The starting design is a minibinder of 85 residues, aimed at steroid delta-isomerase from Bacteroidota, an enzyme that shifts a double bond within steroid molecules. Every structure and every outcome here is a structure model's prediction, and none has been tested at the bench.

Target sequence: MAQESIETIAEKLAQEQLDAYNNRDADAFILPYAENVKVFNFPDQLLYEGRDEMYGLYGRMFSRTPDLHCKLVNRIVLGNTVIDQEEVTIRKEEPPMRAIAIYKIIDGKIAEVYFIRED

Starting design: MKKLSKKAQEVLKQAEDLAKEFDKLEKSDDDEASEKDLEYAFFQYRQIMKPFKDPDFKSEVMSNDEGKDAYNELKRKYYRLFYLR

In silico complex, binder last:
């Protein structure tokens, strides 16, 4: 009875990391991710791997980026996949960066991430 | 490598040098002194990537394995340092 659909779980995990990102909270940020998460520049360029490496990378970025904010523009949920269209403010005096983040949920955790960025 | 134009060789040397600077910046402690270095590195990245807006230049580089690797490695380090998103 308490079991949620894969789509409900997937969207919940995507939202949890987004909220943590917007609070610049590295401890909360890593919780939705699998220990062996793989993060790519779309389609297949590995950016980093592992929750431990994620923690260090995001911890440093959060500490140096007080104006950081990721606005969710649109979200698509299909099975174990969440696709977020985002506008990311790094410094408030600069225009936001536009991006797409694709999350794949496996075994109740975010196992793969693919980023597409406006170049 | 042998097929690369002089312009492509120069741009890829700059890309390799900037990738090393990104490694250095990633390892440094976050402080006020390194903020100017990050801003300059970001500016250098934008300059190095300008020739790649030309499809013929991009095709030349991407058709050479070493050129493709240098291009992709620079982009990977850039995203790790500046955009983790």
């Amino acid at each position: 009875m308490a079991q949620e659909s894969i789509e409900t779980i997937a969207e919940k995990l995507a939202q949890e990391q987004l909220d943590a990102y917007n609070n610049r909270d590295a401890d909360a940020f890593i919780l939705p991710y699998a220990e062996n998460v793989k993060v790519f520049n779309f389609p297949d360029q590995l950016l980093y791997e592992g929750r431990d490496e994620m923690y260090g990378l995001y911890g440093r970025m959060f500490s140096r980026t007080p104006d950081l904010h990721c606005k969710l523009v649109n979200r698509i949920v299909l099975g174990n996949t969440v696709i977020d269209q985002e506008e990311v403010t790094i410094r408030k005096e600069e225009p936001p960066m536009r991006a797409i983040a694709i999350y794949k949920i496996i075994d109740g955790k975010i196992a793969e991430v693919y980023f597409i960025r406006e170049d | 490598m042998k097929k690369l134009s002089k312009k492509a060789q120069e741009v890829l040397k700059q890309a390799e040098d900037l990738a090393k600077e990104f490694d250095k910046l990633e390892k440094s402690d976050d402080d006020e002194a390194s903020e100017k270095d990050l801003e300059y590195a970001f500016f250098q990245y934008r300059q190095i990537m300008k020739p790649f807006k030309d499809p013929d230049f991009k095709s030349e580089v991407m058709s050479n394995d070493e050129g493709k690797d240098a291009y992709n490695e620079l982009k990977r380090k850039y995203y790790r340092l500046f955009y983790l998103r």

The design sits on the target mainly through its last helix and the short tail that follows. On that helix, the binder's Arg80 forms a salt bridge with the target's Glu53 and a hydrogen bond to the backbone of Leu47. Arg76 also bonds to the Leu47 backbone, Lys75 pairs with Asp119, and the ring of Tyr79 lies against Asn41 and Arg117. In the tail, Tyr83 touches Ile90 and Met97, Leu84 rests among Leu57, Tyr58 and Met61, and the terminal Arg85 forms a salt bridge with Glu86. The starting design is the first running best.

The first round tests R76K + R85A. On the last helix, Arg76 holds the Leu47 backbone and covers its side chain. At the tail's end, Arg85 bonds to Gln17 and Tyr103, pairs with Glu86, and lies against Tyr21, Val88 and Phe115. The pair is predicted to leave binding about where it was, so the running best stands. Lys76 still covers Leu47 but loses the backbone bond, while Ala85 keeps only Phe115 and gains a backbone hydrogen bond to Tyr58. The charge pair with Glu86 may therefore contribute little in this pose.

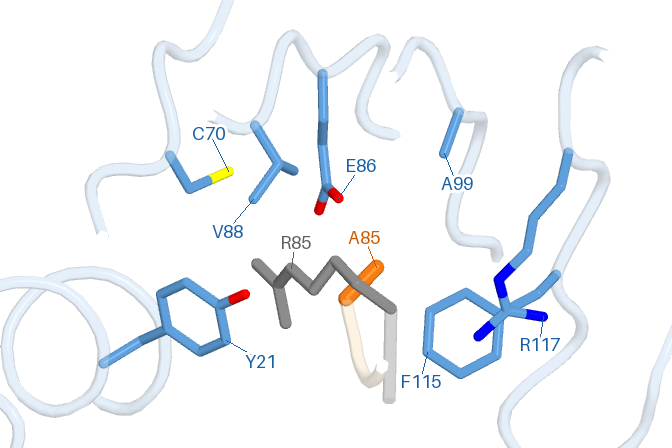
Close-up of R85A, old side chain gray and new one orange, with target residues including Tyr21, Glu86, Val88 and Phe115 in blue. Each close-up shows one of several predicted models, with close polar atoms joined by dashes; some don't hold up in repeat predictions, and the text doesn't count them.

The next round makes one substitution, D30P, in the loop between the binder's first two helices. Asp30 only grazes the target's Ser63 and Arg64. Affinity is expected to be essentially unchanged, and the substitution is not carried forward. Pro30 has no lasting contact with the target, and since the aspartate had so little to lose, the flat result is unsurprising.

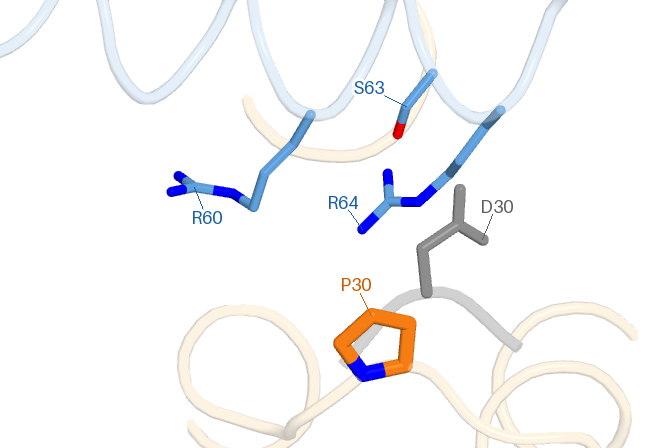
Close-up of D30P beside the target's Arg60, Ser63 and Arg64.

Y83W follows, in the tail. Tyr83 rests against Ile90 and Met97 on the target's strand face. The swap is computed to be neither favorable nor unfavorable, and the running best is kept. Trp83 reaches further, adding Ala99 and Arg117 and a backbone hydrogen bond to Arg117, but the neighboring Arg85 lets go of Phe115. The larger ring's gain may be offset by that loss.

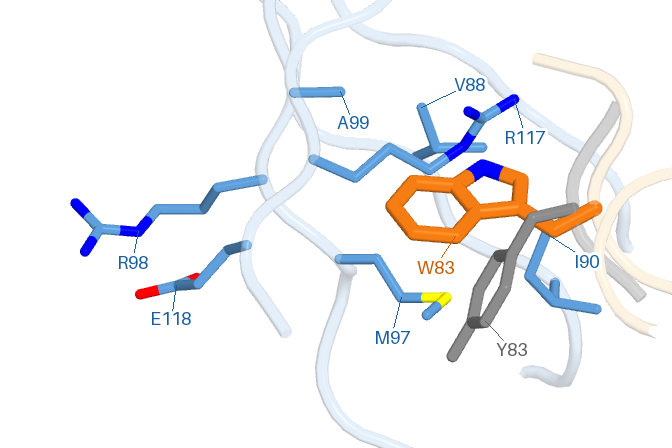
Close-up of Y83W with the target's Ile90, Met97, Ala99 and Arg117 among the residues drawn.

Two tail residues change in this round, Y83L + R85Q. Tyr83 covers Ile90 and Met97, and Arg85 holds Gln17, Glu86 and Tyr103. Together the substitutions are predicted to diminish binding, and neither is kept. The model cannot settle on a placement for the variant, so there are no new contacts to read, and the old ones do not show which substitution is at fault.

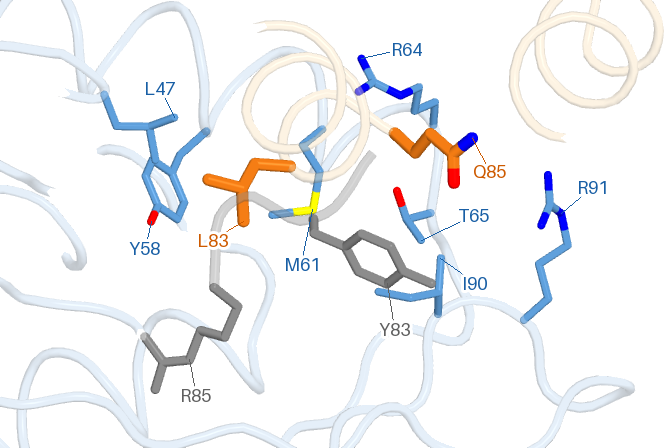
Close-up of Y83L and R85Q, the variant laid onto the earlier design's pose, near the target's Tyr58, Met61, Arg64 and Ile90.

R76H + R85E goes back to the two arginines of the first round. Arg76 still bonds to the Leu47 backbone, and Arg85 still pairs with Glu86. This combination is expected to reduce affinity, so the starting design remains the running best. No reliable pose emerges. A likely contributor is Glu85, which would put a negative charge where the target already has Glu86, though His76 changes at the same time.

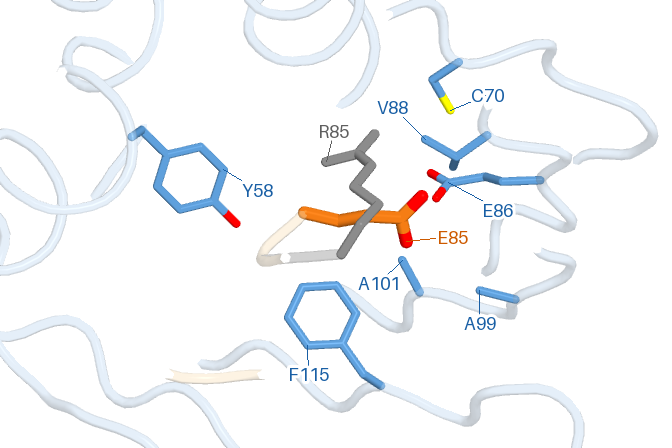
Close-up of R85E with the target's Tyr58, Glu86, Val88 and Phe115 among the residues drawn.

Now both tyrosines are replaced, with Y79Q + Y83P. Tyr79 lies against Asn41 and Arg117, and Tyr83 against Ile90 and Met97. The pair is predicted to boost binding, and both substitutions enter the running best. The whole pose shifts. Gln79 hydrogen-bonds to Asn41, while Pro83 settles on Tyr58 and Met61 and makes a backbone hydrogen bond to Tyr21. Leu84 gives up its place on Leu57, Tyr58 and Met61, and Phe82 moves onto Ile90. Compact, nonpolar proline plausibly suits the Tyr58 and Met61 surface, but the two substitutions cannot be separated here.

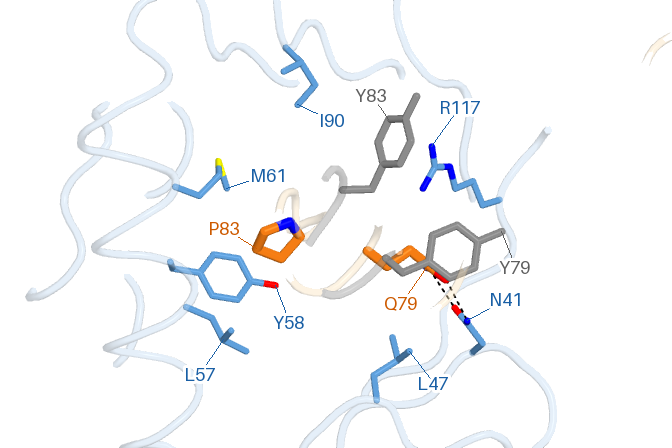
Close-up of Y79Q and Y83P with the target's Asn41, Tyr58, Met61 and Arg117 among the residues drawn.

On this new pose the round is D30P + E39H. Asp30, in the loop, and Glu39, on the second helix, both lack steady contact with the target. The pair is computed to be favorable, and both substitutions are carried forward. Pro30 now touches Ser63, and His39 lies against Arg91. Nearby, Leu25 and Ser28 pick up hydrogen bonds to Arg64. The histidine ring offers a flat face to Arg91, which may help, but the shares of the two substitutions remain unknown.

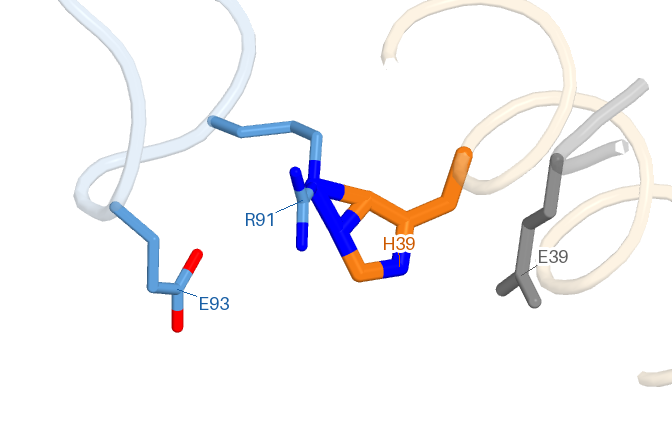
Close-up of E39H beside the target's Arg91 and Glu93.

Q79S stands alone in its round. Gln79 bonds to Asn41 and rests on Arg117. The substitution is expected to enhance affinity, and Ser79 joins the running best. It hydrogen-bonds to both Asn41 and Arg117, touches Leu47, and adds a backbone hydrogen bond to Arg117. With nothing else changed, the gain belongs to this position: a small polar side chain seems to fit between two polar partners better than a longer one.

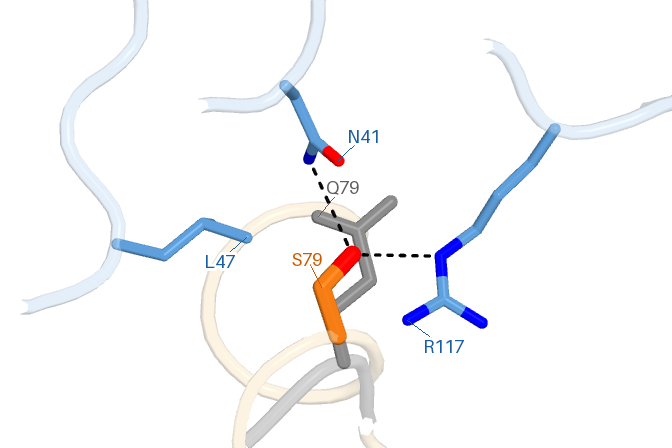
Close-up of Q79S with the target's Asn41, Leu47 and Arg117.

R46K + R85Q comes next. On the second helix, Arg46 forms a salt bridge with Glu94 and bonds to the backbones of Pro95 and Pro96. Arg85 is now deeply engaged, pairing with Asp84 and Glu86 and touching Gln17, Tyr21, Cys70 and Tyr103, although the target's Arg75 is also close. The two substitutions are predicted to weaken binding, and both are dropped. Lys46 keeps Glu94 but loses the proline backbones. Gln85 still bonds to Gln17, Glu86 and Tyr103, without the salt bridges. The lost bonds at position 46 may account for part of the decline.

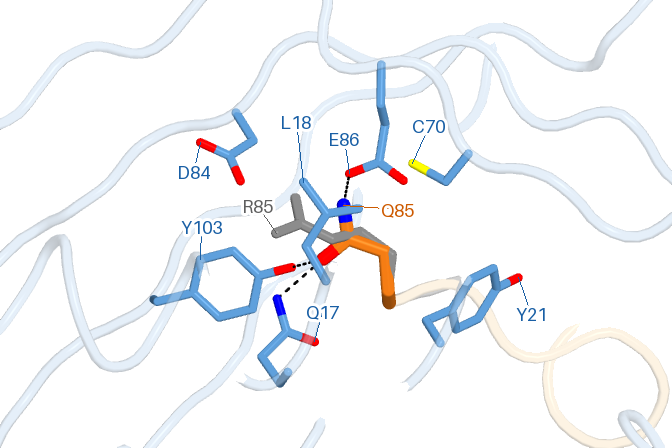
Close-up of R85Q with the target's Gln17, Tyr21, Asp84, Glu86 and Tyr103 among the residues drawn.

H39S + F82S puts serine at two sites. His39 bonds to the Arg64 backbone and lies against Arg91, while Phe82, at the start of the tail, covers Ile90 and Met97 and makes a backbone hydrogen bond to Arg117. The pair is computed to be strongly unfavorable, and the running best keeps His39 and Phe82. Ser39 finds no steady partner, Ser82 has only a faint touch on Arg117, and the binder's Phe42 loses Ile90, Glu94 and Met97. Small, polar serine is a poor substitute for a nonpolar ring over Ile90 and Met97, which is probably part of the cost.

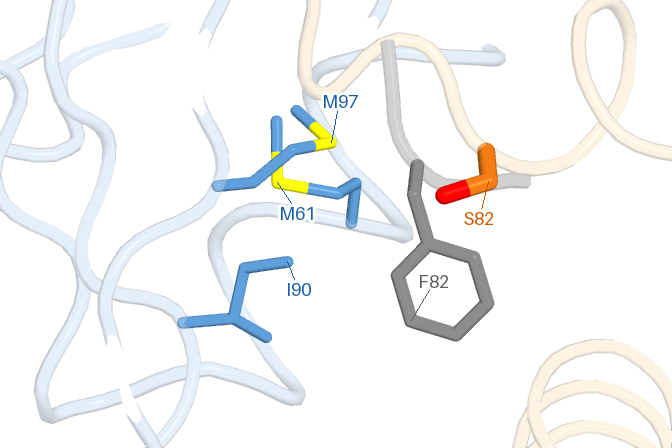
Close-up of F82S with the target's Met61, Ile90 and Met97.

F82L + R85A returns to the tail. Phe82 has the contacts just described, and Arg85 still has its wide set of bonds and its salt bridges to Asp84 and Glu86. Binding is predicted to improve, and both substitutions are adopted. Leu82 keeps Ile90, Met97 and the backbone bond to Arg117, which suggests the spot needs a nonpolar side chain but not necessarily a ring. Ala85 retains only Tyr21 and a backbone hydrogen bond to Tyr103. So many contacts disappear there that the contact list does not explain the gain.

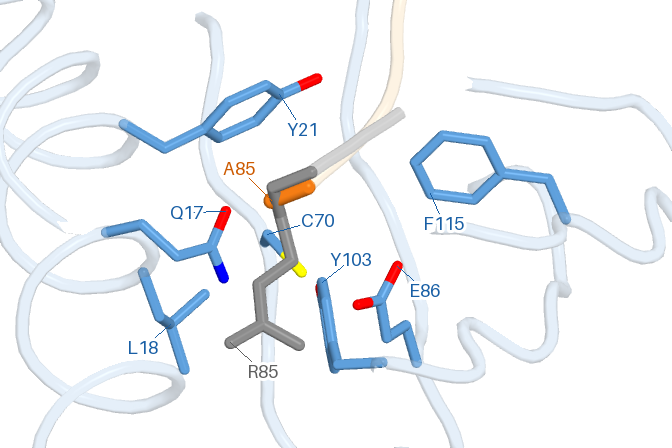
Close-up of R85A with the target's Gln17, Tyr21, Glu86 and Tyr103 among the residues drawn.

The round after that is E35V + S79L. Glu35, on the second helix, has a loose hold on Arg64 and Pro66, and Ser79 bonds to Asn41 and Arg117. The pair is expected to reduce affinity sharply, and neither substitution is kept. Val35 settles on Arg64, and Leu79 touches Asn41, Leu47 and Arg117 but makes no hydrogen bond. Leaving two polar target residues without their partner is a plausible cause, though Val35 cannot be cleared.

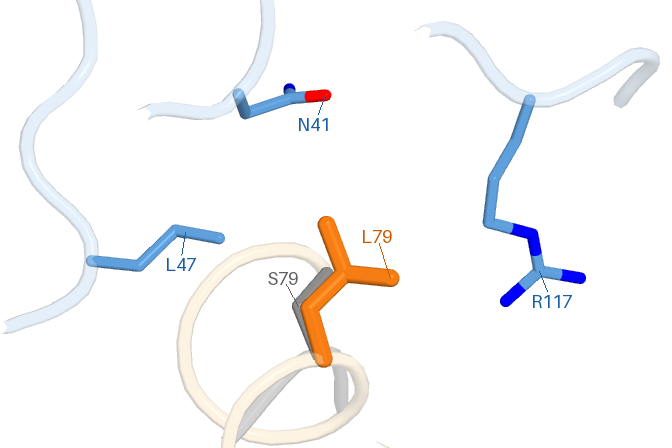
Close-up of S79L with the target's Asn41, Leu47 and Arg117.

S79R + P83I alters two well-used positions. Ser79 has its bonds to Asn41 and Arg117. Pro83 lies on Tyr58 and Met61, with its backbone bonded to Tyr21. The outcome is computed to be strongly unfavorable, and the running best is untouched. The model gives no dependable placement. Arg79 would bring a positive charge close to the target's Arg117, which may contribute, but Ile83 arrives with it.

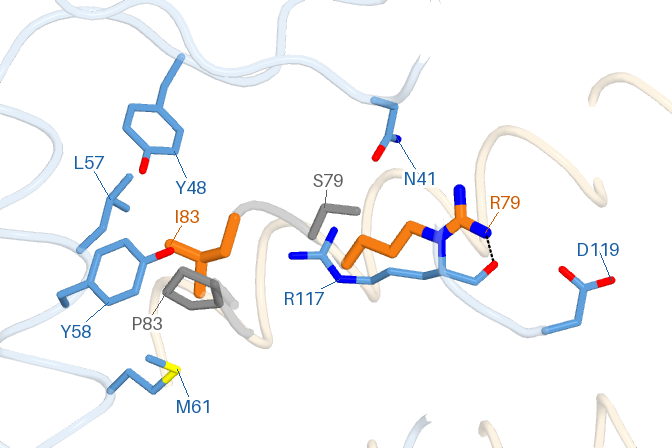
Close-up of S79R and P83I with the target's Asn41, Tyr58, Met61 and Arg117 among the residues drawn.

Four substitutions go in together: E26R + S28L + R46Y + P83V. Glu26, near the end of the first helix, sits close to the like-charged Glu53, and its backbone bonds to Arg60, as does that of Ser28. Arg46 pairs with Glu94, and Pro83 keeps its place on Tyr58 and Met61. The set is predicted to diminish binding by a wide margin, and all four are discarded. Again no trustworthy pose appears. Tyr46 would lack the positive charge that answers Glu94, one possible factor among four that cannot be told apart.

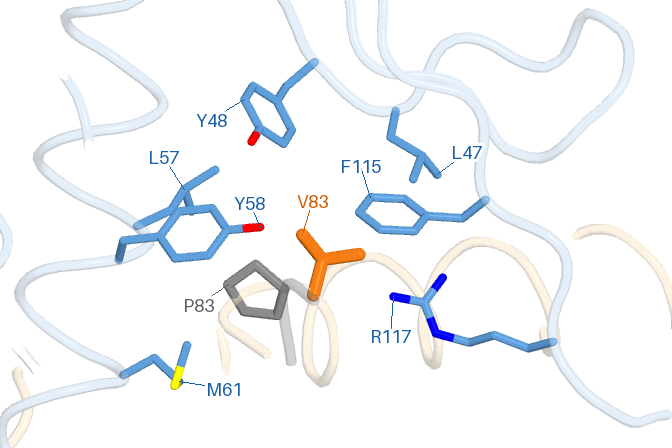
Close-up of P83V with the target's Leu57, Tyr58, Met61 and Phe115 among the residues drawn.

S28M + R76K is a milder pair. Ser28 makes its backbone bond to Arg60, and Arg76 rests on Gln45 and Leu47. No real change in affinity is expected, and the running best stays as it is. Met28 only brushes Arg60 and Arg64, while Lys76 bonds to the Leu46 backbone and still covers Leu47. Lysine keeps the positive charge and much of the length of arginine, which probably explains why position 76 accepts it.

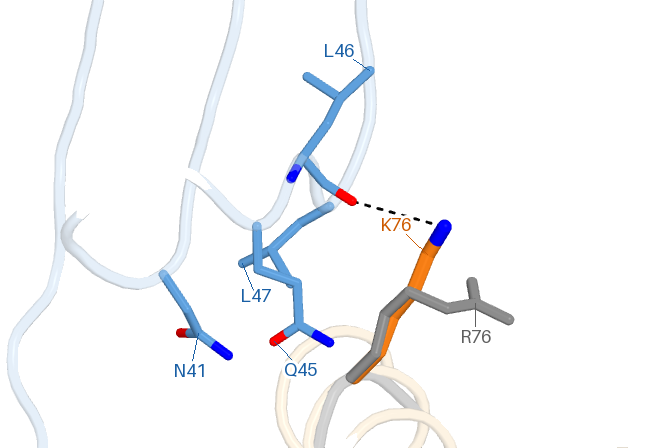
Close-up of R76K with the target's Asn41, Gln45, Leu46 and Leu47.

D29Q + E35Q removes two negative charges. Asp29 has a faint contact with Arg60, and Glu35 a loose one with Arg64 and Pro66. The computed effect is again close to nil, and neither substitution is taken up. Gln29 touches nothing steadily, whereas Gln35 rests on Arg64 and bonds to its backbone. The original contacts are weak, so these charges may matter little.

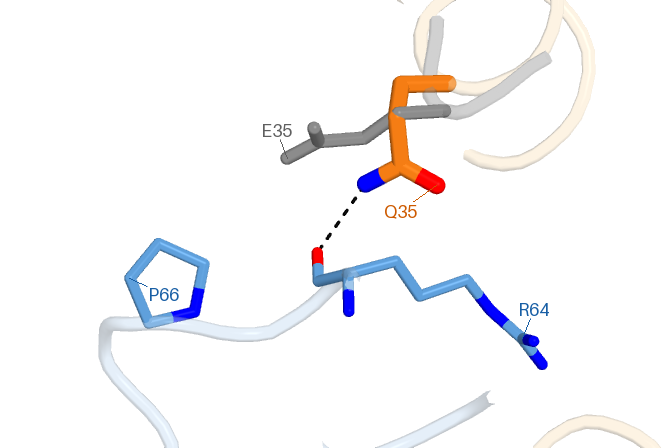
Close-up of E35Q beside the target's Arg64 and Pro66.

S79Q + P83T follows. Ser79 still serves Asn41 and Arg117, and Pro83 still covers Tyr58 and Met61. The pair is expected to cut affinity heavily, and the running best holds. No reliable pose is found. Gln79 was part of an earlier running best alongside Pro83, so suspicion leans toward Thr83, which is more polar than proline, but the rest of the design has changed since then.

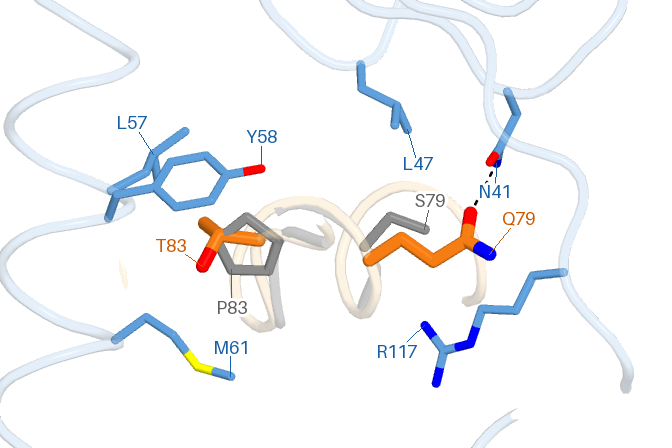
Close-up of S79Q and P83T with the target's Asn41, Leu47, Tyr58, Met61 and Arg117 among the residues drawn.

L38I + Q47K + L81A + L84G spreads across the second helix, the last helix and the tail. Leu38 rests on Arg64, Gln47 touches nothing steadily, Leu81 is loosely near Met61 and Arg64, and Leu84 covers Val88, Met97, Phe115 and Arg117 while its backbone bonds to Tyr58. The set is computed to be favorable, and all four substitutions are carried forward. Ile38 stays on Arg64, Lys47 remains without a partner, and Ala81 keeps a light touch on Met61. Gly84 gives up the side-chain contacts but keeps the backbone bond. Leu25 and Ser34 now reach Arg64, and Pro30 regains Ser63, while Arg46 loses its salt bridge with Glu94. The added contacts around Arg64 may help, but no single substitution can be credited.

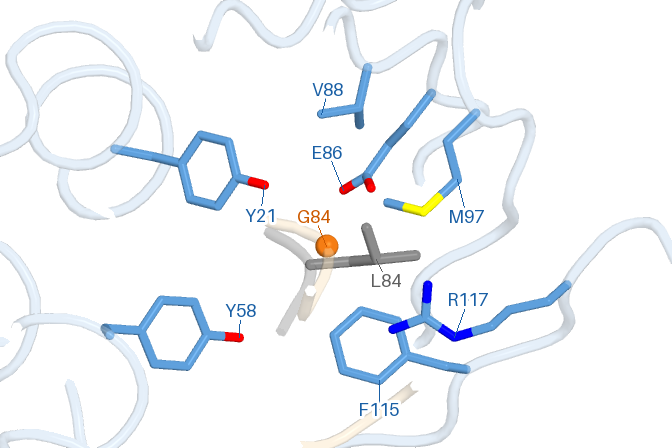
Close-up of L84G with the target's Tyr58, Val88, Met97, Phe115 and Arg117 among the residues drawn.

This last running best is the overall best, and it is predicted to bind far better than the starting design. It carries D30P, L38I, E39H, Q47K, Y79S, L81A, F82L, Y83P, L84G and R85A.

Final design: MKKLSKKAQEVLKQAEDLAKEFDKLEKSDPDEASEKDIHYAFFQYRKIMKPFKDPDFKSEVMSNDEGKDAYNELKRKYSRALPGA

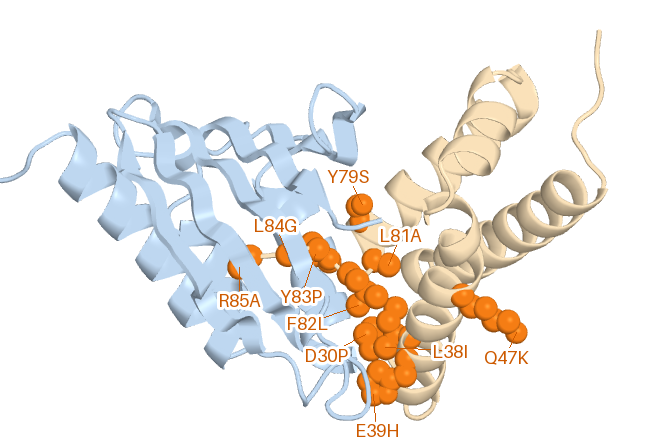
The whole final complex, target pale blue and binder pale orange, with the side chains that differ from the start as orange spheres.

What this target wants, as far as the predictions go, is a close fit along the binder's last helix and tail, supported by the second helix. Position 79 favors a small polar side chain that can serve both Asn41 and Arg117. Serine improves on glutamine in a clean comparison, while leucine and arginine appear only in pairs that fare badly. Position 83 favors proline against Tyr58 and Met61: isoleucine, valine and threonine all coincide with large predicted losses, though always in company. Position 82 favors a nonpolar side chain over Ile90 and Met97, with leucine and phenylalanine both serviceable and serine suspect.

At the tail's end, the predictions favor little side chain. Alanine at 85 is at worst neutral in the pairs tried, while glutamine and glutamate occur only in losing ones, and glutamate would also face Glu86. Glycine at 84 is compatible with a gain as long as the backbone bond to Tyr58 remains. Arg80, never changed, holds Glu53 and the Leu47 backbone throughout the story and is worth keeping. Position 76 accepts arginine or lysine over Leu47.

On the second helix, Phe42 covers Ile90, Glu94 and Met97, His39 meets Arg91, and Arg46 reaches the Pro95 and Pro96 backbones; the losses seen when 39 or 46 changes are shared with other substitutions. Around Arg64, light contacts from Leu25, Pro30, Ser34 and Ile38 seem welcome. The predictions advise against stripping nonpolar cover from Ile90 and Met97, leaving Asn41 and Arg117 without polar partners, or replacing Pro83.